A binder at this site had to make use of greasy and aromatic side chains without stranding the charged and polar groups around them. The target was a DUF4440 domain-containing protein from Ascaridoidea, possibly just one domain of it, and the binder was a 124-residue nanobody. Every structure and binding outcome described here was computed, and none was measured.

Target sequence: MKGIAEIQKLHDDLGALRKAGKYEEALKHCTEDCYFMTPLKSSYSAKEALEVAKNPVVQEYSKADSKVTVDDVKVTGDFAADRGHFVIQKDGEKKGSYLAIWKKDGDSWKLAAICFNFTMEQ

Starting nanobody: QVQLVESGGGLVQTGDSLRLSCAASGRTSILQALGWFRQAPGKERELVAAIPTFDGSTYYADFAKGRFTISRDNAKNMLYLRMSSLKPEDTAVYYCAASKGLLLYPGDSEDNYWGQGTQVTVSS

Predicted complex (target, then binder):
Amino acid sequence: MKGIAEIQKLHDDLGALRKAGKYEEALKHCTEDCYFMTPLKSSYSAKEALEVAKNPVVQEYSKADSKVTVDDVKVTGDFAADRGHFVIQKDGEKKGSYLAIWKKDGDSWKLAAICFNFTMEQ
Amino acid sequence: QVQLVESGGGLVQTGDSLRLSCAASGRTSILQALGWFRQAPGKERELVAAIPTFDGSTYYADFAKGRFTISRDNAKNMLYLRMSSLKPEDTAVYYCAASKGLLLYPGDSEDNYWGQGTQVTVSS
């Protein structure tokens, strides 16, 4: 399972940057054309990502305790397909799943696209 | 599309309560989030409260916590903001807003719809 540990570290590092309010630094780990397909708004690009990150609601979630767990990584050429799940401690436990695409950039990976959603509880 | 019409604003005194209402009509089934913004003279529009957030919970700005309550009546397509313990600092135009996504933004967005605004004035 090479790649899982490397991608897991990227998720942990990005989470820490966002929790510390370092949104511009977190965006340096994304490609210039990174695309976000999330429940936060209509699909948006890296151009809009800082405004999304600074939204008051989003900031409350970024500051909450959370855990992202990479479940599988498939690497083909300069791309990695990464799927996993997350838990956020925000007024109780909130769970979800994601799919991310990473693009190799020199010796590192940059996020090229991400989709996530929350698991609805009944 | 979607039309939002606010009502219930007016002149009140410090300490009073006031309930704002917002009637939604048109293609309301495309809306995922509802909320209230306010804009004081010379200030930027700021989010007061939103329902739901992207996980189903409710958001309140710090200045609103403990004093304001957002609620909705889905059967009537109504959104409410009950404001209590009002202060002169709460004086603003209050806007009902709705979004096709789960975030509401203070500026223009292709996902956002806006009401015309209702004035709330709180005297000393």
């Amino acid at each position: 399972m090479k790649g899982i540990a490397e991608i897991q570290k990227l998720h942990d590092d990005l989470g820490a940057l966002r929790k510390a309010g370092k949104y511009e630094e977190a965006l340096k780990h994304c490609t210039e054309d990174c695309y976000f397909m999330t429940p936060l708004k209509s699909s948006y690009s890296a151009k809009e990502a800082l405004e999304v990150a600074k939204n008051p609601v989003v900031q409350e979630y970024s500051k909450a305790d959370s855990k992202v767990t990479v479940d599988d990584v498939k690497v083909t050429g300069d791309f990695a397909a990464d799927r996993g799940h997350f838990v956020i401690q925000k007024d109780g436990e909130k769970k979800g799943s994601y799919l991310a695409i990473w693009k190799k950039d020199g010796d590192s990976w940059k996020l090229a696209a991400i989709c996530f959603n929350f698991t609805m509880e009944q | 599309q979607v039309q939002l019409v606010e009502s219930g604003g007016g002149l009140v005194q410090t300490g009073d309560s006031l309930r704002l209402s917002c009637a939604a009509s048109g293609r309301t089934s495309i809306l995922q989030a509802l909320g209230w913004f306010r804009q004081a003279p010379g200030k930027e529009r700021e989010l007061v409260a939103a329902i739901p957030t992207f996980d189903g919970s409710t958001y309140y700005a710090d200045f609103a916590k403990g004093r304001f309550t957002i609620s909705r009546d889905n059967a009537k397509n109504m959104l409410y903001l009950r404001m209590s313990s009002l202060k002169p600092e709460d004086t603003a135009v209050y806007y009902c807003a709705a979004s096709k996504g789960l975030l509401l933004y203070p500026g223009d967005s292709e996902d956002n719809y806006w009401g015309q605004g209702t004035q709330v004035t709180v005297s000393s």

Numbering runs sequentially along each chain, not by an antibody scheme. In the starting model, Phe54 in the binder's CDR2 and Leu103 in its CDR3 both lay against the target's Leu40, Val57 and Val58. Nearby, the binder's Asp55 and Lys65 formed salt bridges with the target's Lys94 and Glu60, respectively. This design served as the first running best.

## Variant 1: L103F

In the model, L103F appeared to leave the binder worse at binding the target. Leu103 in CDR3 had nestled among the target's Leu40, Asn55, Val57 and Val58, but with phenylalanine no reliable pose emerged. A broad, rigid ring may have been too bulky for a space that suited a branched aliphatic chain. The starting design remained the running best.

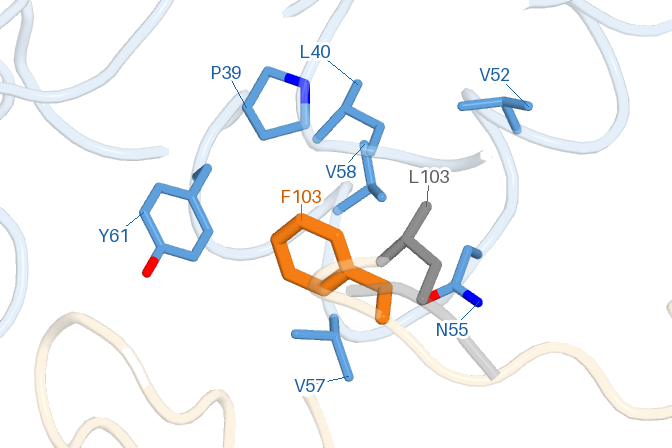
L103F is shown near target Leu40, Asn55, Val57 and Val58, with the old side chain in gray, the new one in orange and target residues in blue. These views use one predicted model apiece and draw its polar contacts as dashes; a bond that most other predictions lack is treated as absent in the text.

## Variant 2: L104F

For predicted binding, L104F was inconsequential. This CDR3 residue reached the target's Asn55 through a backbone hydrogen bond, which phenylalanine preserved, although the binder's Thr53 lost touch with target Val57. Neither side chain packed against the target, which probably explains why the swap mattered so little. Leu104 stayed.

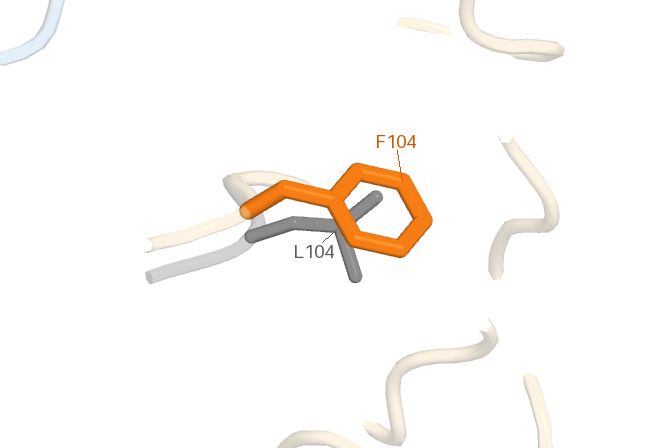
L104F is shown with no target residue close enough to be drawn.

## Variant 3: F54L

The modeled complex suggested that F54L left binding about the same as in the running best. Like Phe54, the smaller leucine in CDR2 touched the target's Leu40, Tyr61 and Phe118, but it no longer reached Val57 or Val58. Meanwhile, the binder's Thr53 gained a hydrogen bond to target Tyr61, and its Leu102 gained packing and a backbone hydrogen bond with target Leu40. These gains may have offset the losses, and Phe54 was retained.

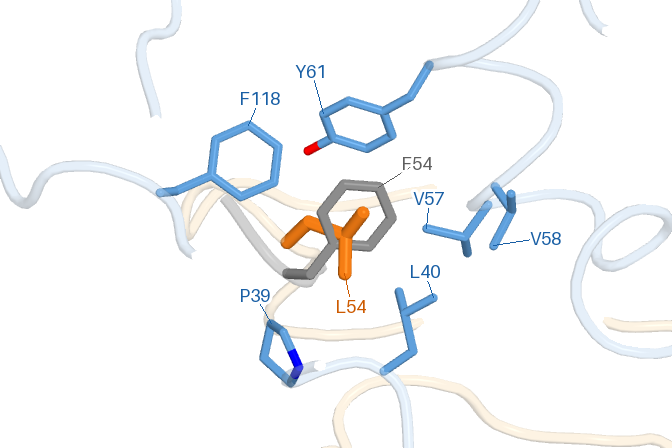
F54L is shown among target Leu40, Val57, Val58, Tyr61 and Phe118.

## Variant 4: Y105F

With Y105F, the binder appeared better at binding the target in the model. Tyr105 in CDR3 had rested on the target's Glu51 and Val52, and phenylalanine kept those contacts while adding Lys41 and Asn55. Removing the hydroxyl plausibly let the ring settle against the carbon portions of these side chains without burying a polar group. This variant became the running best.

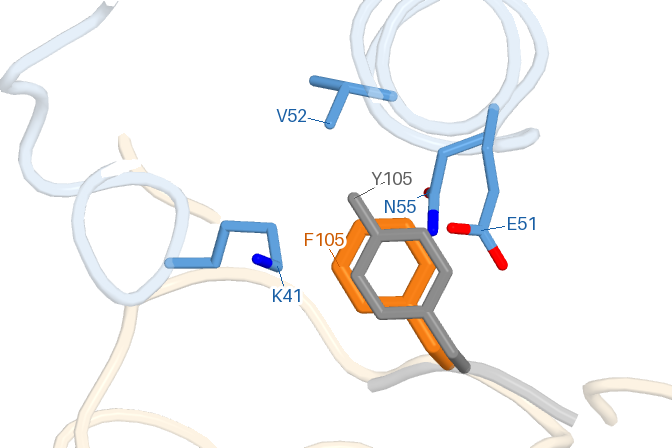
Y105F is shown beside target Lys41, Glu51, Val52 and Asn55.

## Variant 5: N112E

N112E made little difference to predicted binding. Neither asparagine nor glutamate at this CDR3 position made a lasting contact with the target, so the added charge apparently had nothing to act on. The substitution was not carried forward.

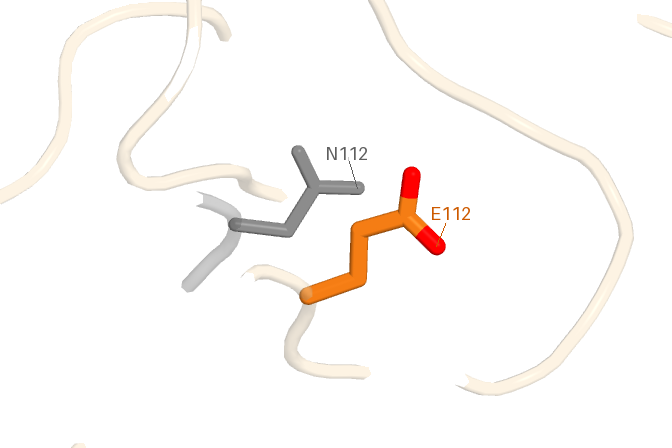
N112E is shown with no target residue within drawing range.

## Variant 6: D111M

The modeling suggested that D111M greatly loosened binding. In the running best, Asp111 in CDR3 formed a hydrogen bond with the target's Ser42, whereas the methionine variant could not be placed on the target with confidence. A thioether is a poor stand-in for a carboxylate as a hydrogen-bond acceptor, so the loop may have lost a polar anchor. Asp111 stayed.

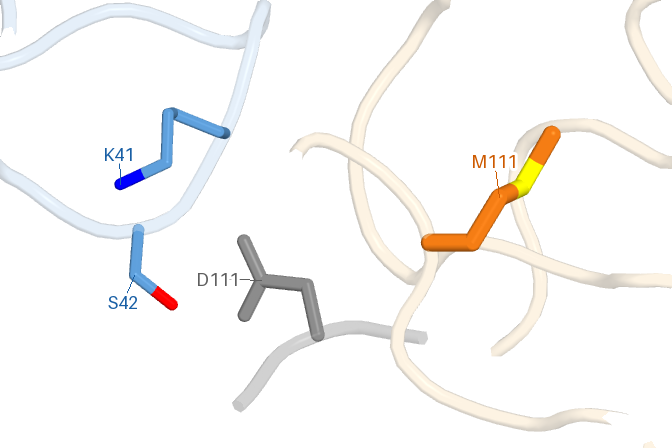
D111M, laid onto the earlier design's pose, is shown near target Lys41 and Ser42.

## Variant 7: L103G

L103G appeared to make the modeled nanobody a poorer binder. Glycine kept the backbone hydrogen bond that Leu103 made with target Leu40 in the running best, but gave up the packing against Leu40, Asn55, Val57 and Val58. The binder's Leu102 gained contact with target Leu40, while its Thr53 slipped off Val57 and its Phe54 off Leu40 and Val57. The backbone bond alone seemed unable to make up for an emptied hydrophobic space, and Leu103 was kept.

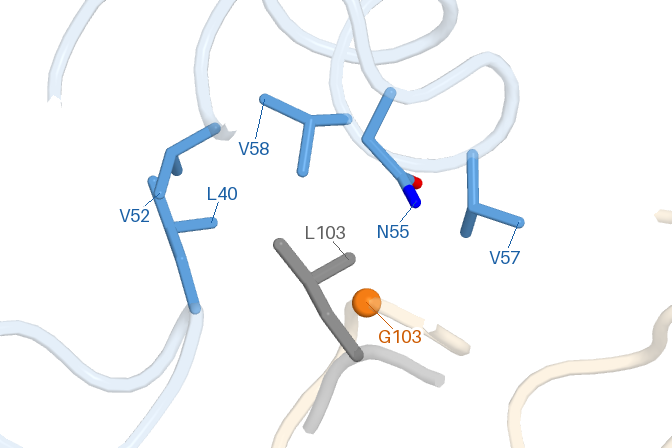
L103G is shown among target Leu40, Val52, Asn55, Val57 and Val58.

## Variant 8: L103I

For binding to the target, L103I was predicted to be neutral. Isoleucine reproduced both the backbone bond and the packing of Leu103. The binder's Leu102 picked up target Leu40 and Phe118, while its Thr53 and Phe54 shed the same contacts as with glycine, so those losses were unlikely to explain the glycine result. Taken together, the substitutions here pointed to a preference for a medium-sized aliphatic side chain. The running best still carried only Y105F.

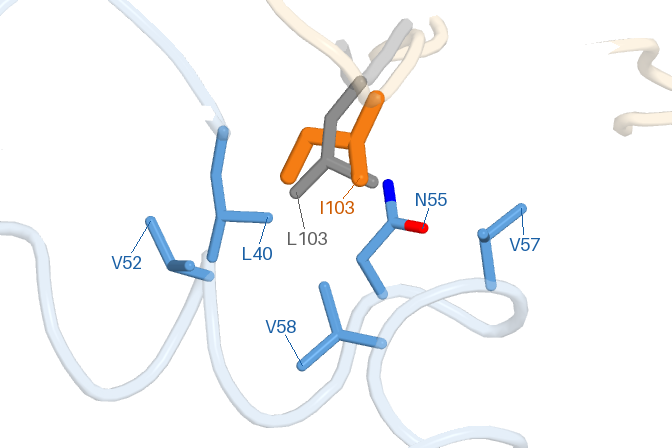
L103I is shown against target Leu40, Val52, Asn55, Val57 and Val58.

## Variant 9: Y59T

The modeled complex suggested that Y59T tightened binding relative to the running best. Tyr59 in CDR2 had lain against the target's Pro56, Val57 and Glu60. Threonine held those contacts and added a hydrogen bond to Glu60, probably because its hydroxyl, much nearer the backbone, was better placed to meet the carboxylate. The binder's Thr53, Phe54 and Leu102 shifted contacts just as they had with L103I, making those shifts an unlikely source of the gain. The running best became Y59T/Y105F.

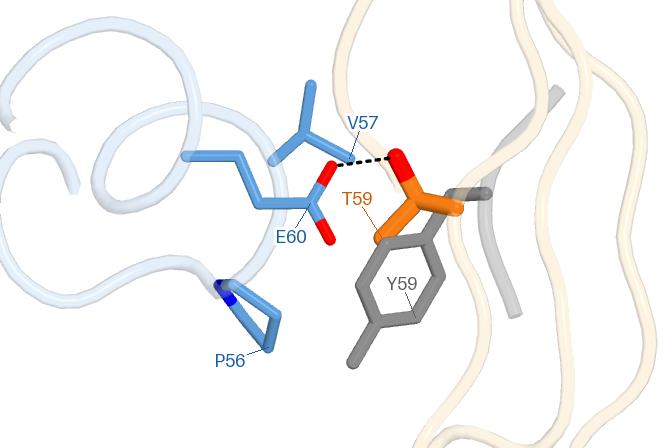
Y59T is shown beside target Pro56, Val57 and Glu60.

## Variant 10: P52F

In the model, P52F appeared to leave the binder far better at binding the target. Pro52 in CDR2 had made no steady contact, whereas phenylalanine reached the target's Val57 and Tyr61. The binder's Ser57 also gained a hydrogen bond to target Lys94. The ring likely covered hydrophobic surface that had gone unused, and replacing proline may also have let the loop adjust. The running best became P52F/Y59T/Y105F.

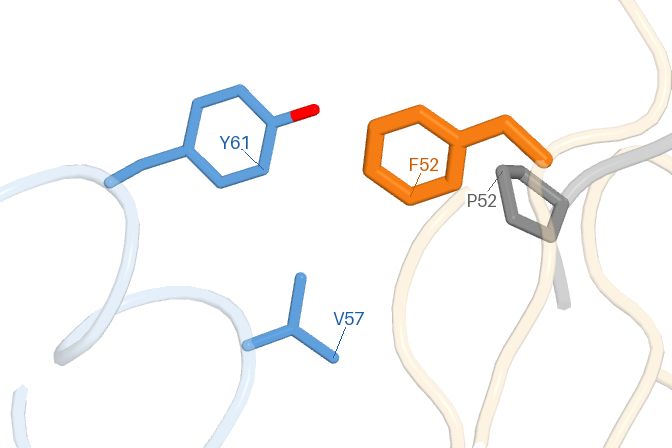
P52F is shown next to target Val57 and Tyr61.

## Variant 11: D111E

D111E was of little consequence for predicted binding. Like aspartate, glutamate hydrogen-bonded to both the side chain and the backbone of the target's Ser42, and it also leaned on Lys41. Set beside the methionine result, this suggested that the carboxylate mattered more than the length of the chain bearing it. Asp111 was retained.

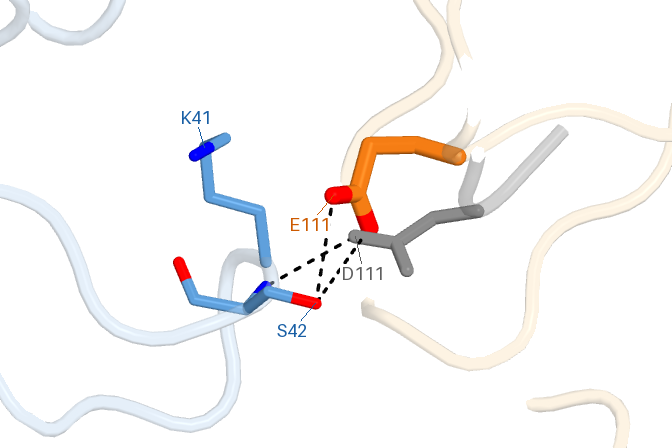
D111E is shown beside target Lys41 and Ser42.

## Variant 12: F105Y

According to the model, F105Y loosened binding compared with the running best. Phe105 had touched the target's Lys41, Glu51 and Val52, but the restored tyrosine held only Lys41. The hydroxyl was thus disfavored in two different sequence backgrounds, perhaps because it kept the ring from seating well. Phe105 stayed.

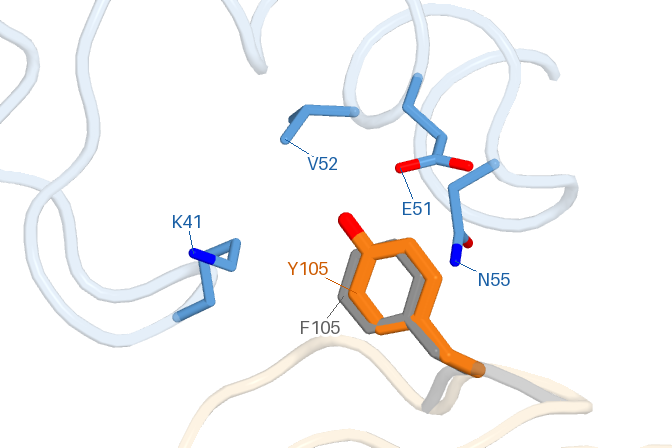
F105Y is shown near target Lys41, Glu51, Val52 and Asn55.

## Variant 13: S57E

S57E appeared to leave the modeled binder worse at engaging the target. The binder's Ser57, in CDR2, had hydrogen-bonded to target Lys94. Glutamate might have paired with that lysine, but it instead lost the bond and sat close to the target's Asp91. Repulsion between the carboxylates probably added to the cost, a reminder to look at every charge around a position. Ser57 was kept.

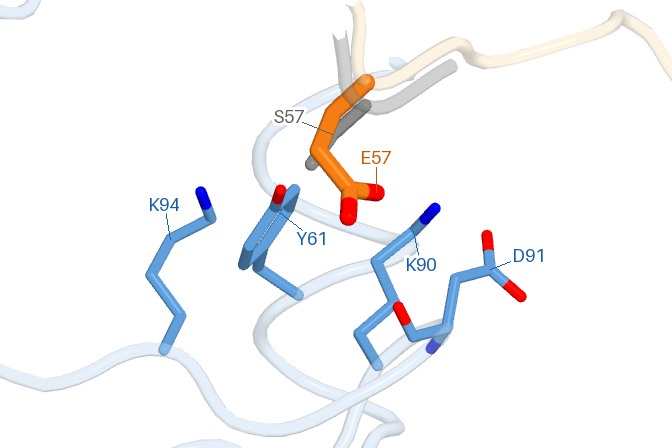
S57E is shown among target Tyr61, Lys90, Asp91 and Lys94.

## Variant 14: L104E

For predicted binding, L104E was very harmful. Leu104 had offered only its backbone hydrogen bond to the target's Asn55, yet glutamate left the complex without a dependable pose. The contacts did not explain so large an effect, although a charged side chain may have unsettled CDR3 itself. The running best was unchanged.

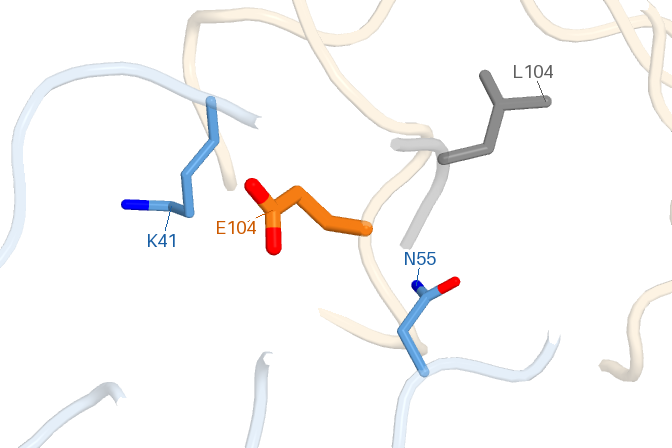
L104E, laid onto the earlier design's pose, is shown near target Lys41 and Asn55.

## Variant 15: F52Y

The modeled complex suggested that F52Y loosened binding sharply. Tyrosine still touched the target's Val57 but lost Phe52's contact with Tyr61. The binder's Ser57 also lost its bond to target Lys94, and its Thr59 came away from Glu60, while its Asp111 gained contact with Lys41. There may have been no room or partner for the hydroxyl, forcing CDR2 to shift. Phe52 stayed.

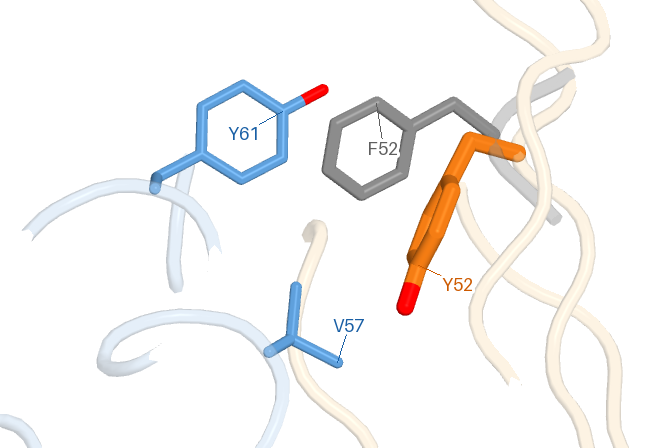
F52Y is shown next to target Val57 and Tyr61.

## Variant 16: L104Y

In the model, L104Y appeared to leave the binder far worse at binding the target. Where Leu104 had made its backbone bond to target Asn55, the tyrosine variant gave no trustworthy pose. The contacts again offered no explanation. Since phenylalanine had been tolerated and glutamate had not, polarity was a plausible cause, but phenylalanine had been tried in an earlier background, so bulk could not be excluded. Leu104 was retained.

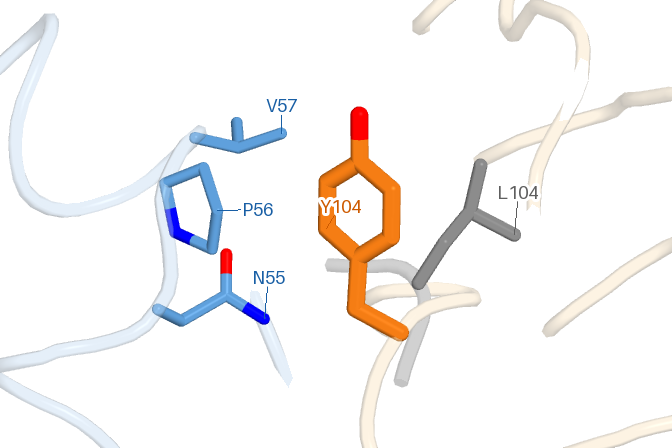
L104Y is shown near target Asn55, Pro56 and Val57.

## What the predictions favored

The best design overall was P52F/Y59T/Y105F. It was predicted to bind far better than the starting nanobody, and its interface was modeled with confidence.

Final nanobody: QVQLVESGGGLVQTGDSLRLSCAASGRTSILQALGWFRQAPGKERELVAAIFTFDGSTTYADFAKGRFTISRDNAKNMLYLRMSSLKPEDTAVYYCAASKGLLLFPGDSEDNYWGQGTQVTVSS

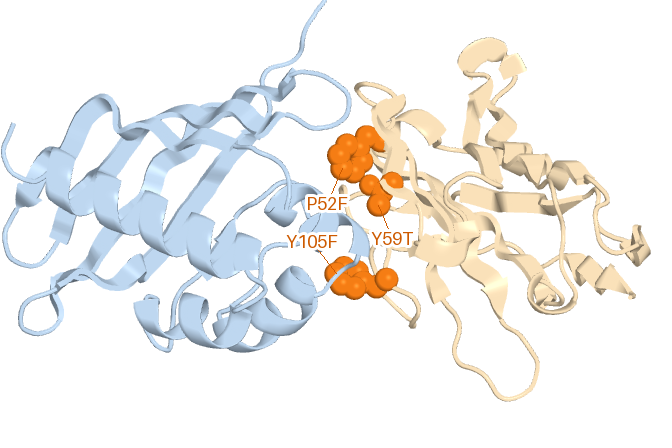
The whole final complex is shown with the target in pale blue, the binder in pale orange and the side chains that differ from the start as orange spheres.

The predictions favored nonpolar side chains over the target's hydrophobic patches. That meant phenylalanine at binder position 52, against target Val57 and Tyr61, and at 105, against Lys41, Glu51 and Val52. Binder position 103 suited leucine or isoleucine among target Leu40, Asn55, Val57 and Val58, and position 54 accepted phenylalanine or leucine near Phe118. The binder's Leu102 also covered target Pro39, Leu40 and Phe118, and the backbone of binder residues 102 to 104 hydrogen-bonded to Pro39, Leu40 and Asn55.

Around this core, the models favored well-placed polar groups on the binder: threonine at 59 beside target Glu60, serine at 57 toward Lys94, and a carboxylate at 111 for Ser42. The salt bridges from the binder's Asp55 and Lys65 persisted, though neither residue was varied.

The predictions argued against a ring hydroxyl at binder position 52 or 105, glycine or phenylalanine at 103, methionine at 111, and a negative charge at 57, near the target's Asp91. They also disfavored glutamate and tyrosine at binder position 104, even though the leucine there met the target only through its backbone.